# Reading the interface of a helical minibinder against a Methanohalophilus protein

The starting design was a 77-residue minibinder, modeled with two helices laid against an RNA-binding domain-containing protein from Methanohalophilus. The target sequence may cover just one domain of that protein.

Target: MVTVEVWAELFPTEDMEKVKKAIGNVLTIDLEILDDNIRGEGKLDSLLKLHKMLRKEKILDSARIPMSANLEDNKTSFTFRLNKQAAYAGKASFPADAGVLGTIHVRVIDDSKAKLEEVIDWLAPPTEEGNPLFENPMPQN

Starting binder: MSEEEEEFEEKLEELIEVMENHYESFSDFVEELFEEAIEYDFDEEDREDKIEVIYTSLDLFLSNIRLAIKKFIKEVN

In silico complex, binder last:
Amino acid sequence: MVTVEVWAELFPTEDMEKVKKAIGNVLTIDLEILDDNIRGEGKLDSLLKLHKMLRKEKILDSARIPMSANLEDNKTSFTFRLNKQAAYAGKASFPADAGVLGTIHVRVIDDSKAKLEEVIDWLAPPTEEGNPLFENPMPQN
Amino acid sequence: MSEEEEEFEEKLEELIEVMENHYESFSDFVEELFEEAIEYDFDEEDREDKIEVIYTSLDLFLSNIRLAIKKFIKEVN
């Protein structure tokens, strides 16, 4: 069964409720606030908001690159980062580096690499001139 | 410089560094937002959306700066 994990650093000068809102704008997931981080765990449907945002923003290519780059043979997960500032404003943005205040970290976990490739193809299918080559339904658990 | 003045200046430099970190986070996002606009045609709906996005991001930045200043005030008092 596909599992989705999220976490983000919470710096002392960051507004904790606004970081929580930022994550909630891009994922549907129950969050636990700790002293220096915020985290959560959910199922594949946690990604439905992100799926919609990637299409509205027309950033399928930008999303596919980091998701695919972190998946290799025999791996049981792929990971990507989302910009906290962008997420608070209701936008998905995939930073290359963590930045000075860290990022939102997302991990998608399954024992099957083929299932993980199916999830990536569902979230961010390959495109031609910005248009997805296909659109699959959400993968079955 | 007195010991009290040195301690105050150290705390002020810490505040400035924290404020610069929050500014960098906001500035990086604004730069990314406008790099996308350069690559695509810009219409009225996109303009309104980007303005709203910038003001929302500014609210987060200001909230964080307010927290940094409150922390500084506590430390010097």

Every structure and binding effect here was computed, so however plausible, none is a measurement.

The binder's F29, V53, T56 and L60 sat against a helical stretch of the target, from Q85 to A89. On one side, binder V18, H22, L67 and A68 met the target loop around T13, and binder D59 formed a salt bridge with target K18. On the other, binder D49 paired with target K91. The first helix also reached the target's S93, V100 and L101.

Each candidate was built on the baseline, meaning the best design so far, and compared with it. Replacements always refer to binder residues.

## 1. F26G + Y40L + D49Q + F61L

Binder F26 and F61 only grazed target Q85, Y40 grazed target K58, and D49 made the salt bridge to target K91. With these replacements in place, the binder appeared to underperform the baseline in the prediction.

Q49 and L40 had no steady target contact. Losing the charge pair may have mattered, but so may removing three aromatic rings and putting a flexible glycine into a helix.

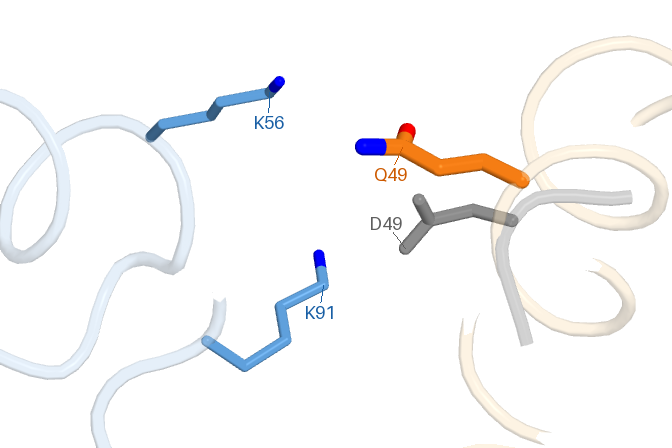
D49Q near target K56 and K91, with the old side chain gray, the new one orange and target residues blue. Only one of the repeated predictions is pictured each time, with dashes for its possible hydrogen bonds; some don't hold up in repeat predictions, and the text doesn't count them.

## 2. L60V

Binder L60 rested against target K18, Q85 and Y88. The computed verdict on L60V: probably a worse binder.

Valine kept target K18 and Y88 but no longer reached Q85, and binder D59 lost its hydrogen bond to target Y88. New contacts from binder S25 did not make up for it. Valine is shorter and branches close to the backbone, so it likely underfilled the site.

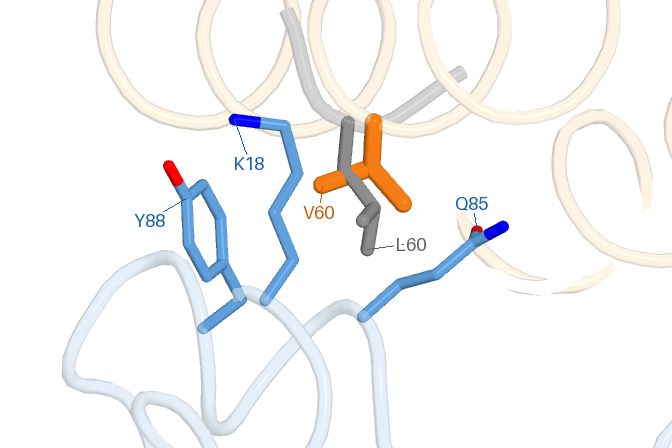
L60V with target K18, Q85 and Y88.

## 3. F29Y + E32Y + L60T + A68T

Binder F29 lay on target Q85, A86 and A89, while E32 hydrogen-bonded to target S93. L60 sat among target K18, Q85 and Y88, and A68 touched target T13. When this set was modeled, the complex was destabilized.

No reliable pose emerged, leaving no contacts to interpret. Threonine at 60 was a reasonable suspect, being valine-shaped and more polar, but it was not tested alone.

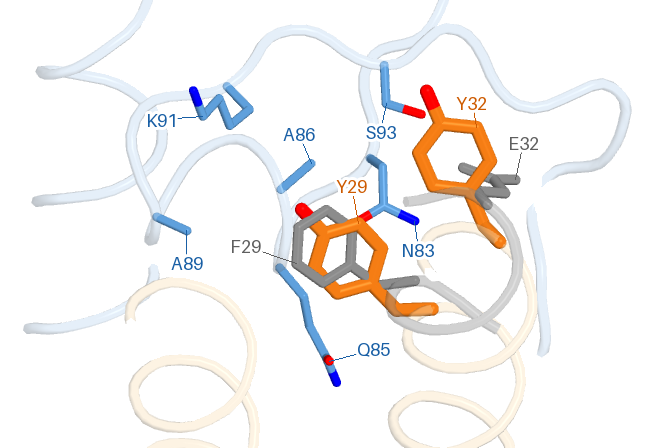
F29Y and E32Y with target N83, Q85, A86, A89, K91 and S93.

## 4. D59K + L67P + A68R

Binder D59 paired with target K18 and hydrogen-bonded to target Y88. L67 covered target T13, E14 and D15, with A68 also on T13. Incorporating these replacements was predicted to reduce affinity sharply.

The binder could not be placed with confidence, and any of the three might explain that. Lysine would face a like charge at target K18, proline disrupts helices, and arginine needs far more room than alanine.

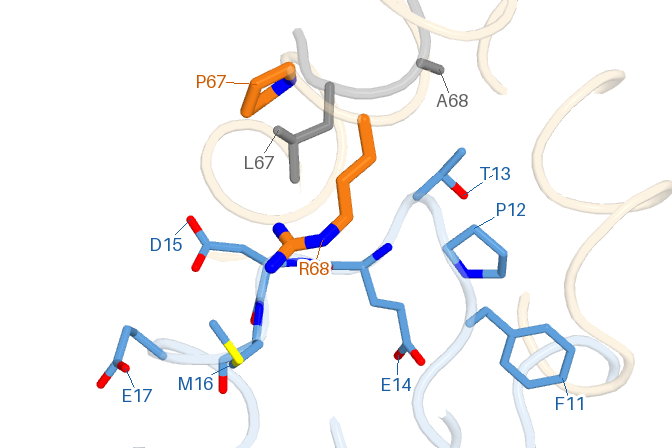
L67P and A68R, overlaid on the earlier design's pose, beside target residues F11 through E17.

## 5. F29Y + L60I

Binder F29 and L60 shared target Q85, with F29 also on target A86 and A89, and L60 on target K18 and Y88. According to the prediction, the pair of replacements made the binder worse at holding the target.

Y29 traded target A89 for N83, and I60 lost target K18. The hydrogen bonds from binder E32 and D59 to target S93 and Y88 also disappeared. Isoleucine shares valine's early branch, so shape at 60 may have been the problem, though the tyrosine could have contributed.

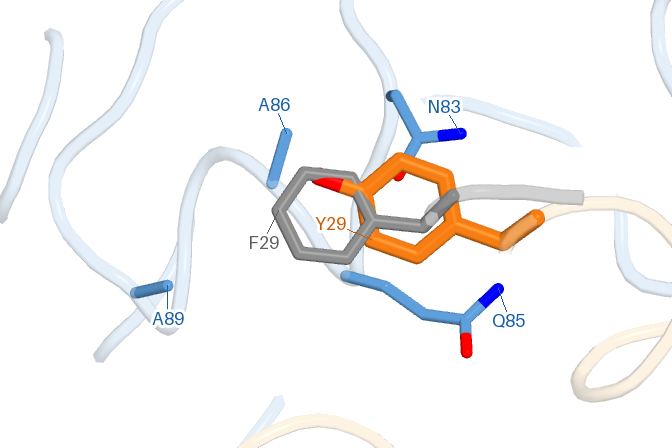
F29Y with target N83, Q85, A86 and A89.

## 6. E32Q + V53I

Binder E32 hydrogen-bonded to target S93, and V53 leaned on target A89 and K91. Benchmarked against the baseline, this candidate ranked about equally for predicted binding and was not kept.

Both new residues preserved the old contacts. An amide can hydrogen-bond to serine much as a carboxylate can, which suggested the charge at 32 was dispensable.

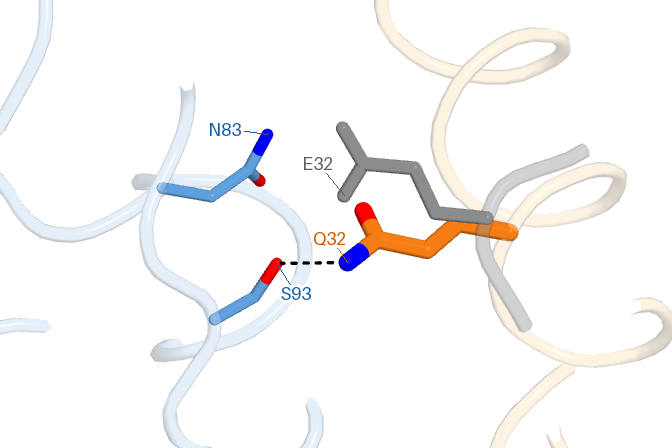
E32Q with target N83 and S93.

## 7. F29V

The ring of binder F29 covered target Q85, A86 and A89. With F29V in place, the modeled binder appeared to match the baseline, which stayed unchanged.

Valine held target Q85 and A86 but gave up A89. Target K91 swapped its salt bridge from binder D49 to E32 and gained packing from binder L33. That rearrangement may have offset the smaller side chain; either way, a ring at 29 did not look essential.

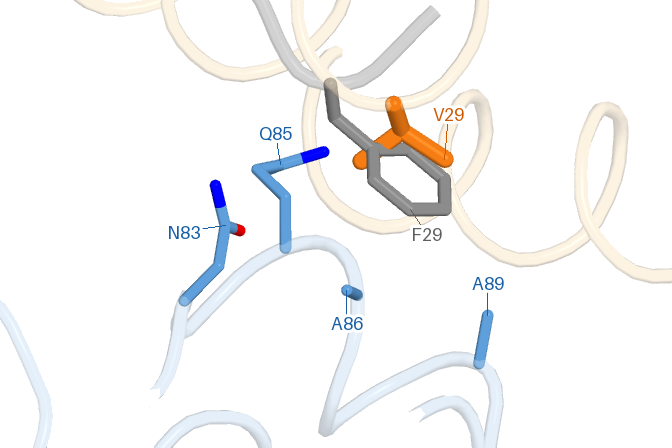
F29V with target N83, Q85, A86 and A89.

## 8. E24V + F29Y + E32W + L60Y

Binder E24 touched target V100, and E32 bonded to target S93. F29 and L60 occupied their usual places along the target helix bearing Q85. The prediction for this combination: probably a weaker binder.

V24 lost steady contact, Y29 kept only target A86, and W32 touched target S93 without the hydrogen bond. Y60 retained all of leucine's partners, so the visible losses lay elsewhere and the tyrosine's own effect remained unknown.

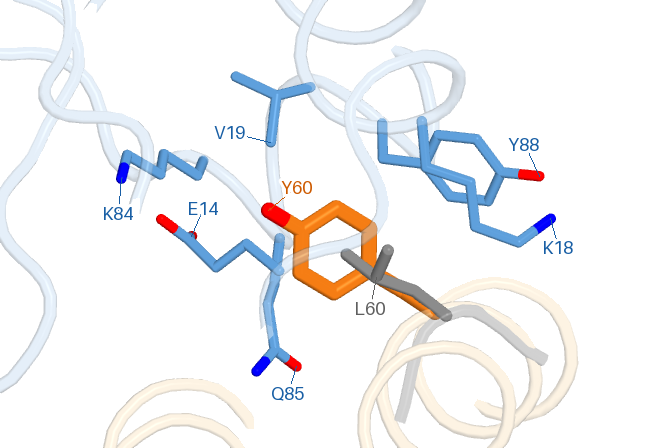
L60Y with target E14, K18, V19, K84, Q85 and Y88.

## 9. T56M

Binder T56 sat against target Y88 and A89. When T56M was modeled, the stability of the complex was essentially unaffected, and the replacement was not carried forward.

Methionine touched the same residues. Elsewhere, binder S25 gained target L101 while binder L67 lost target D15. The extra length apparently found nothing new to grip.

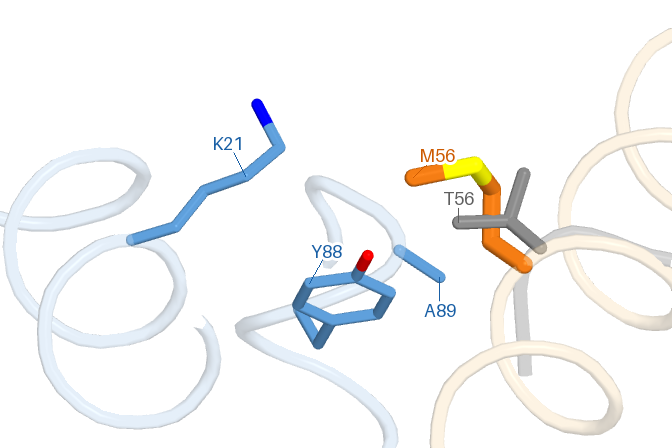
T56M with target K21, Y88 and A89.

## 10. L60F

Binder L60 was still nestled among target K18, Q85 and Y88. Incorporating L60F was predicted to boost affinity, and this candidate became the baseline.

Phenylalanine kept those partners and extended to target V19 and K84, while binder H22 picked up target E14. The ring probably filled a pocket, lined by valine, tyrosine and the carbon chains of lysines, that leucine had only partly occupied. That fitted the poor showing of smaller residues here. Tyrosine had not reached V19 or K84, perhaps because of its hydroxyl or the replacements accompanying it.

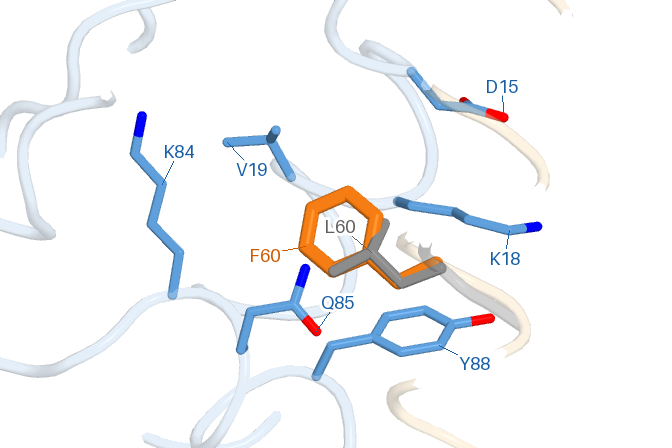
L60F with target D15, K18, V19, K84, Q85 and Y88.

## 11. E36Y + A68G

Binder E36 had no steady target contact, while A68 touched target T13. According to the prediction, these replacements left the binder worse at holding the target.

Y36 found no lasting partner, and G68 only brushed target T13. Binder H22 and S63 also lost packing against target E14 and D15, respectively. Glycine may have loosened this end by removing a methyl group and weakening the helix, though its effect was not isolated.

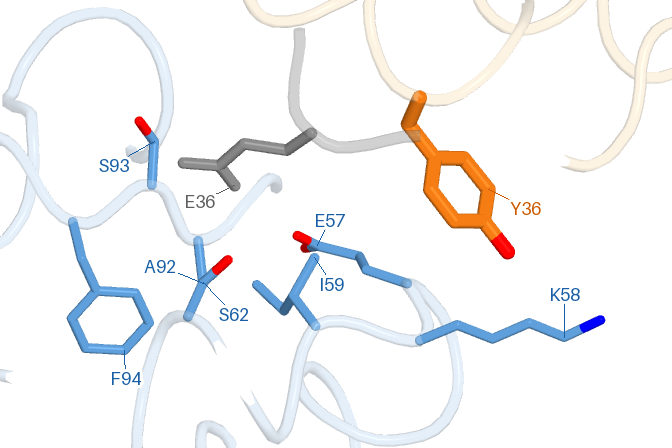
E36Y with target E57, K58, I59, S62, A92, S93 and F94.

## 12. E32M + V53Q

Binder E32 still bonded to target S93, and V53 lay on target A89 and K91. Benchmarked against the baseline, this candidate ranked higher for predicted binding, so both replacements were carried forward.

M32 packed against target K91 and S93, and Q53 kept valine's partners. Target K91 also gained packing from binder L33 and a salt bridge from binder E36. Lysine has a greasy stem and a charged tip, and this arrangement suited both. That plausibly outweighed the approach of binder K50's like charge and F60's lost contact with target K84.

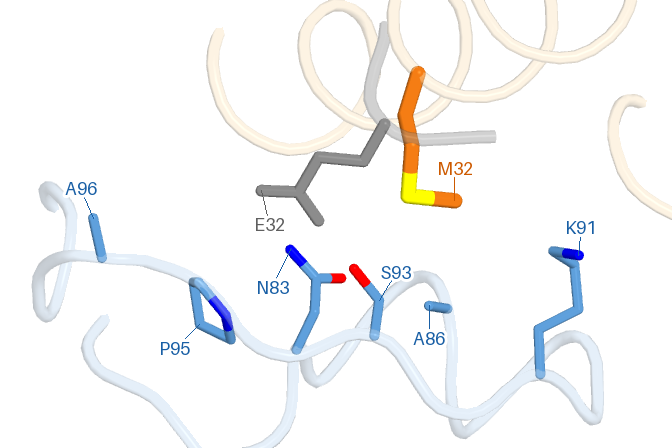
E32M with target N83, A86, K91, S93, P95 and A96.

## 13. Q53Y + T56A + L67A

Binder Q53 touched target A89 and K91, T56 touched target Y88 and A89, and L67 lay on target T13 and E14. With these replacements in place, the binder appeared to outbind the baseline in the model and took its place.

Y53 and A67 kept their predecessors' partners, while A56 kept only target A89. Binder S25 and the backbone of S57 gained hydrogen bonds to target Q85, and binder D59 settled against target Y88. Binder H22 and E24 lost some contacts. The smaller, helix-friendly alanines may have let the binder seat differently, with tyrosine offering a broad face to K91, but no single replacement could be credited.

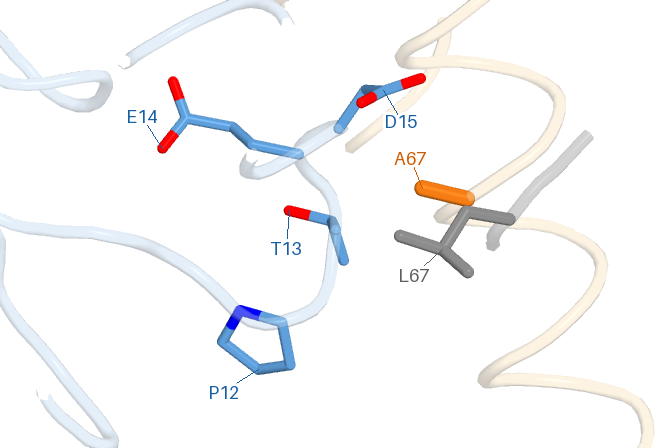
L67A with target P12, T13, E14 and D15.

## 14. F26V + M32Y + Y40R

Binder F26 skimmed target Q85, M32 packed against target K91, and Y40 had no steady target contact. The computed verdict: probably a much worse binder.

There was no trustworthy pose to explain the drop. A rigid ring may fit poorly at 32, as every candidate with an aromatic there was predicted to bind worse, though always alongside other changes. F26 might also have been supporting the binder's own fold.

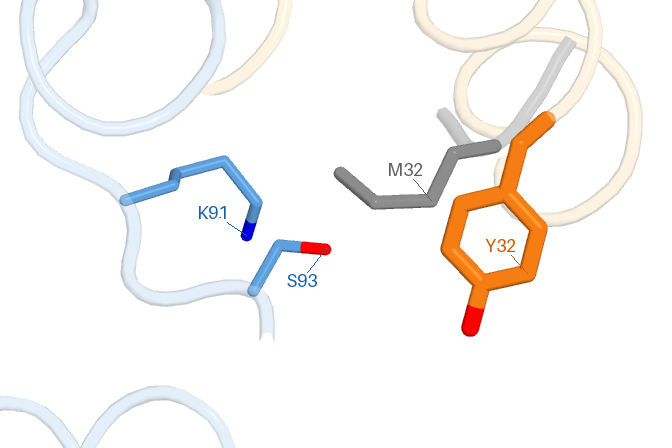
M32Y, overlaid on the earlier design's pose, with target K91 and S93.

## 15. V18I + S25R + F26L + Y53T

Binder V18 touched target T13, S25 hydrogen-bonded to target Q85, and F26 grazed that same glutamine. Y53 covered target A89 and K91. When these replacements were modeled, the complex was destabilized.

I18 stayed on target T13, and L26 packed against target Q85. R25 gained a salt bridge to target E14, but lost the hydrogen bond and approached the positive target K84. T53 lost target A89, and binder M32, L33 and E36 all let go of target K91, which paired with binder D49 again. The new charge pairs probably did not repay the dismantled cluster.

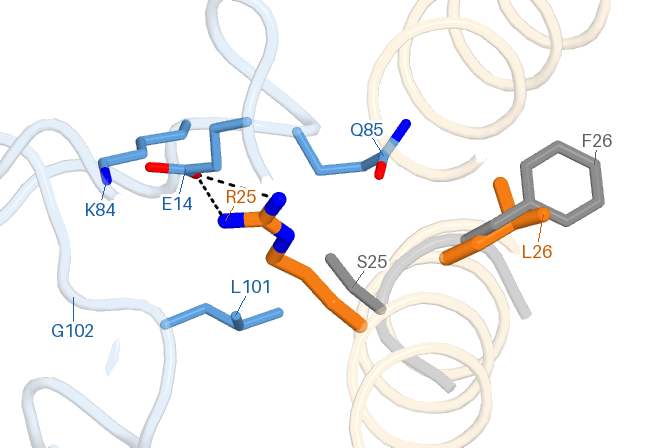
S25R and F26L with target E14, K84, Q85, L101 and G102.

## 16. S63G + A68S + K71Y + K74R

Binder S63 touched target D15 and hydrogen-bonded to target K18. A68 lay on target T13, K71 lay on target P12 and T13, and K74 had no steady partner. Incorporating this set was predicted to raise affinity, making it the new baseline.

S68 added a hydrogen bond to the backbone of target T13, and Y71 rested on target P12 and T13. Binder F26 gained a backbone hydrogen bond to target Q85. G63 and R74 made only glancing contacts, and binder A67 lost target T13. Serine can bond to an exposed loop backbone with little added bulk, and aromatic rings stack well on proline, so those two were plausible but unproven contributors.

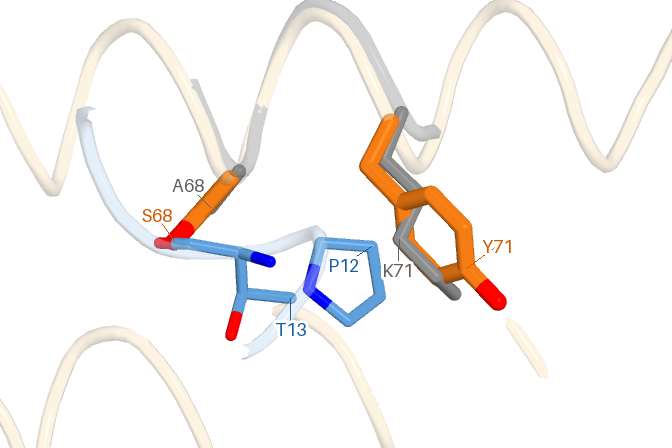
K71Y and A68S with target P12 and T13.

## 17. D59S + Y71E + R74E

Binder D59 held target K18 by a salt bridge and target Y88 by packing and a hydrogen bond. Y71 covered target P12 and T13, and R74 brushed P12. According to the prediction, these replacements made the binder worse at holding the target.

S59 kept only a hydrogen bond to target K18, E71 touched only target P12, and E74 had no steady contact. Losing the charge pair and the ring both likely hurt, and the new glutamates may have been unwelcome near a loop carrying target E14 and D15.

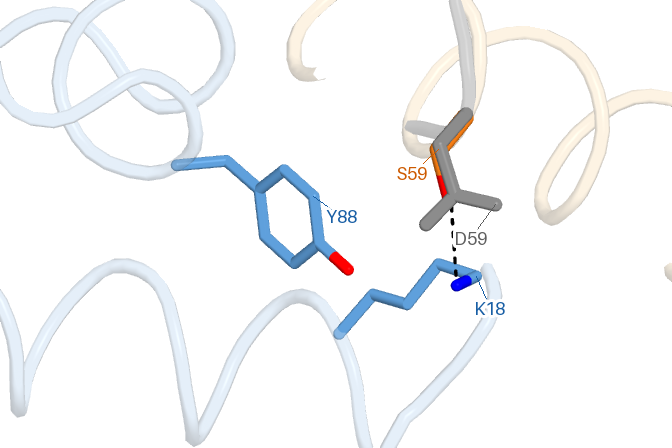
D59S with target K18 and Y88.

## What this target wants from a binder

The best design was candidate 16, predicted to bind far better than the start, with a confidently modeled interface. It carried E32M + V53Y + T56A + L60F + S63G + L67A + A68S + K71Y + K74R.

Final binder: MSEEEEEFEEKLEELIEVMENHYESFSDFVEMLFEEAIEYDFDEEDREDKIEYIYASLDFFLGNIRASIKYFIREVN

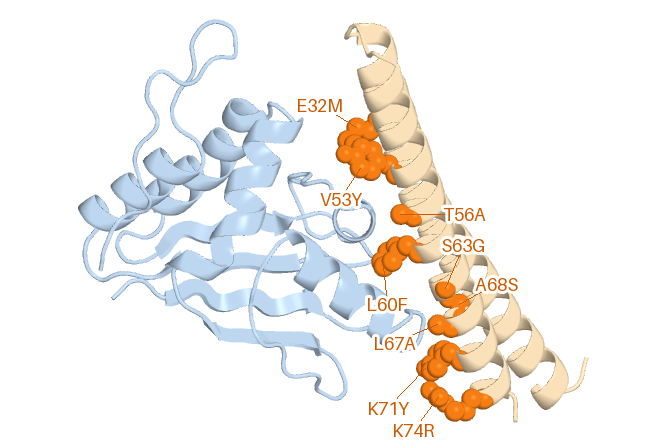
The final complex, with the target pale blue, the binder pale orange and side chains that differ from the start as orange spheres.

The predictions favored phenylalanine at binder position 60, filling the pocket formed by target K18, V19, K84, Q85 and Y88. It was the only gain traced to a single replacement. Beside it, they favored keeping binder D59 for target K18 and Y88, and hydrogen bonds to target Q85 from binder S25, F26 and S57. Hydrophobic packing at 29 tolerated valine, and alanine sufficed at 56.

Around target K91, the preferred arrangement was binder M32, L33 and Y53 packed against the lysine, with E36 meeting its charge. At the target's P12 to D15 loop, it was small residues at binder 67 and 68, a hydroxyl at 68 for the backbone, and an aromatic at 71.

The predictions argued against short or early-branching side chains at 60. More tentatively, since these came in groups, they disfavored tyrosine at 29, aromatics at 32, replacing F26, removing the acid at 59, and proline or a bulky residue at 67 and 68, respectively.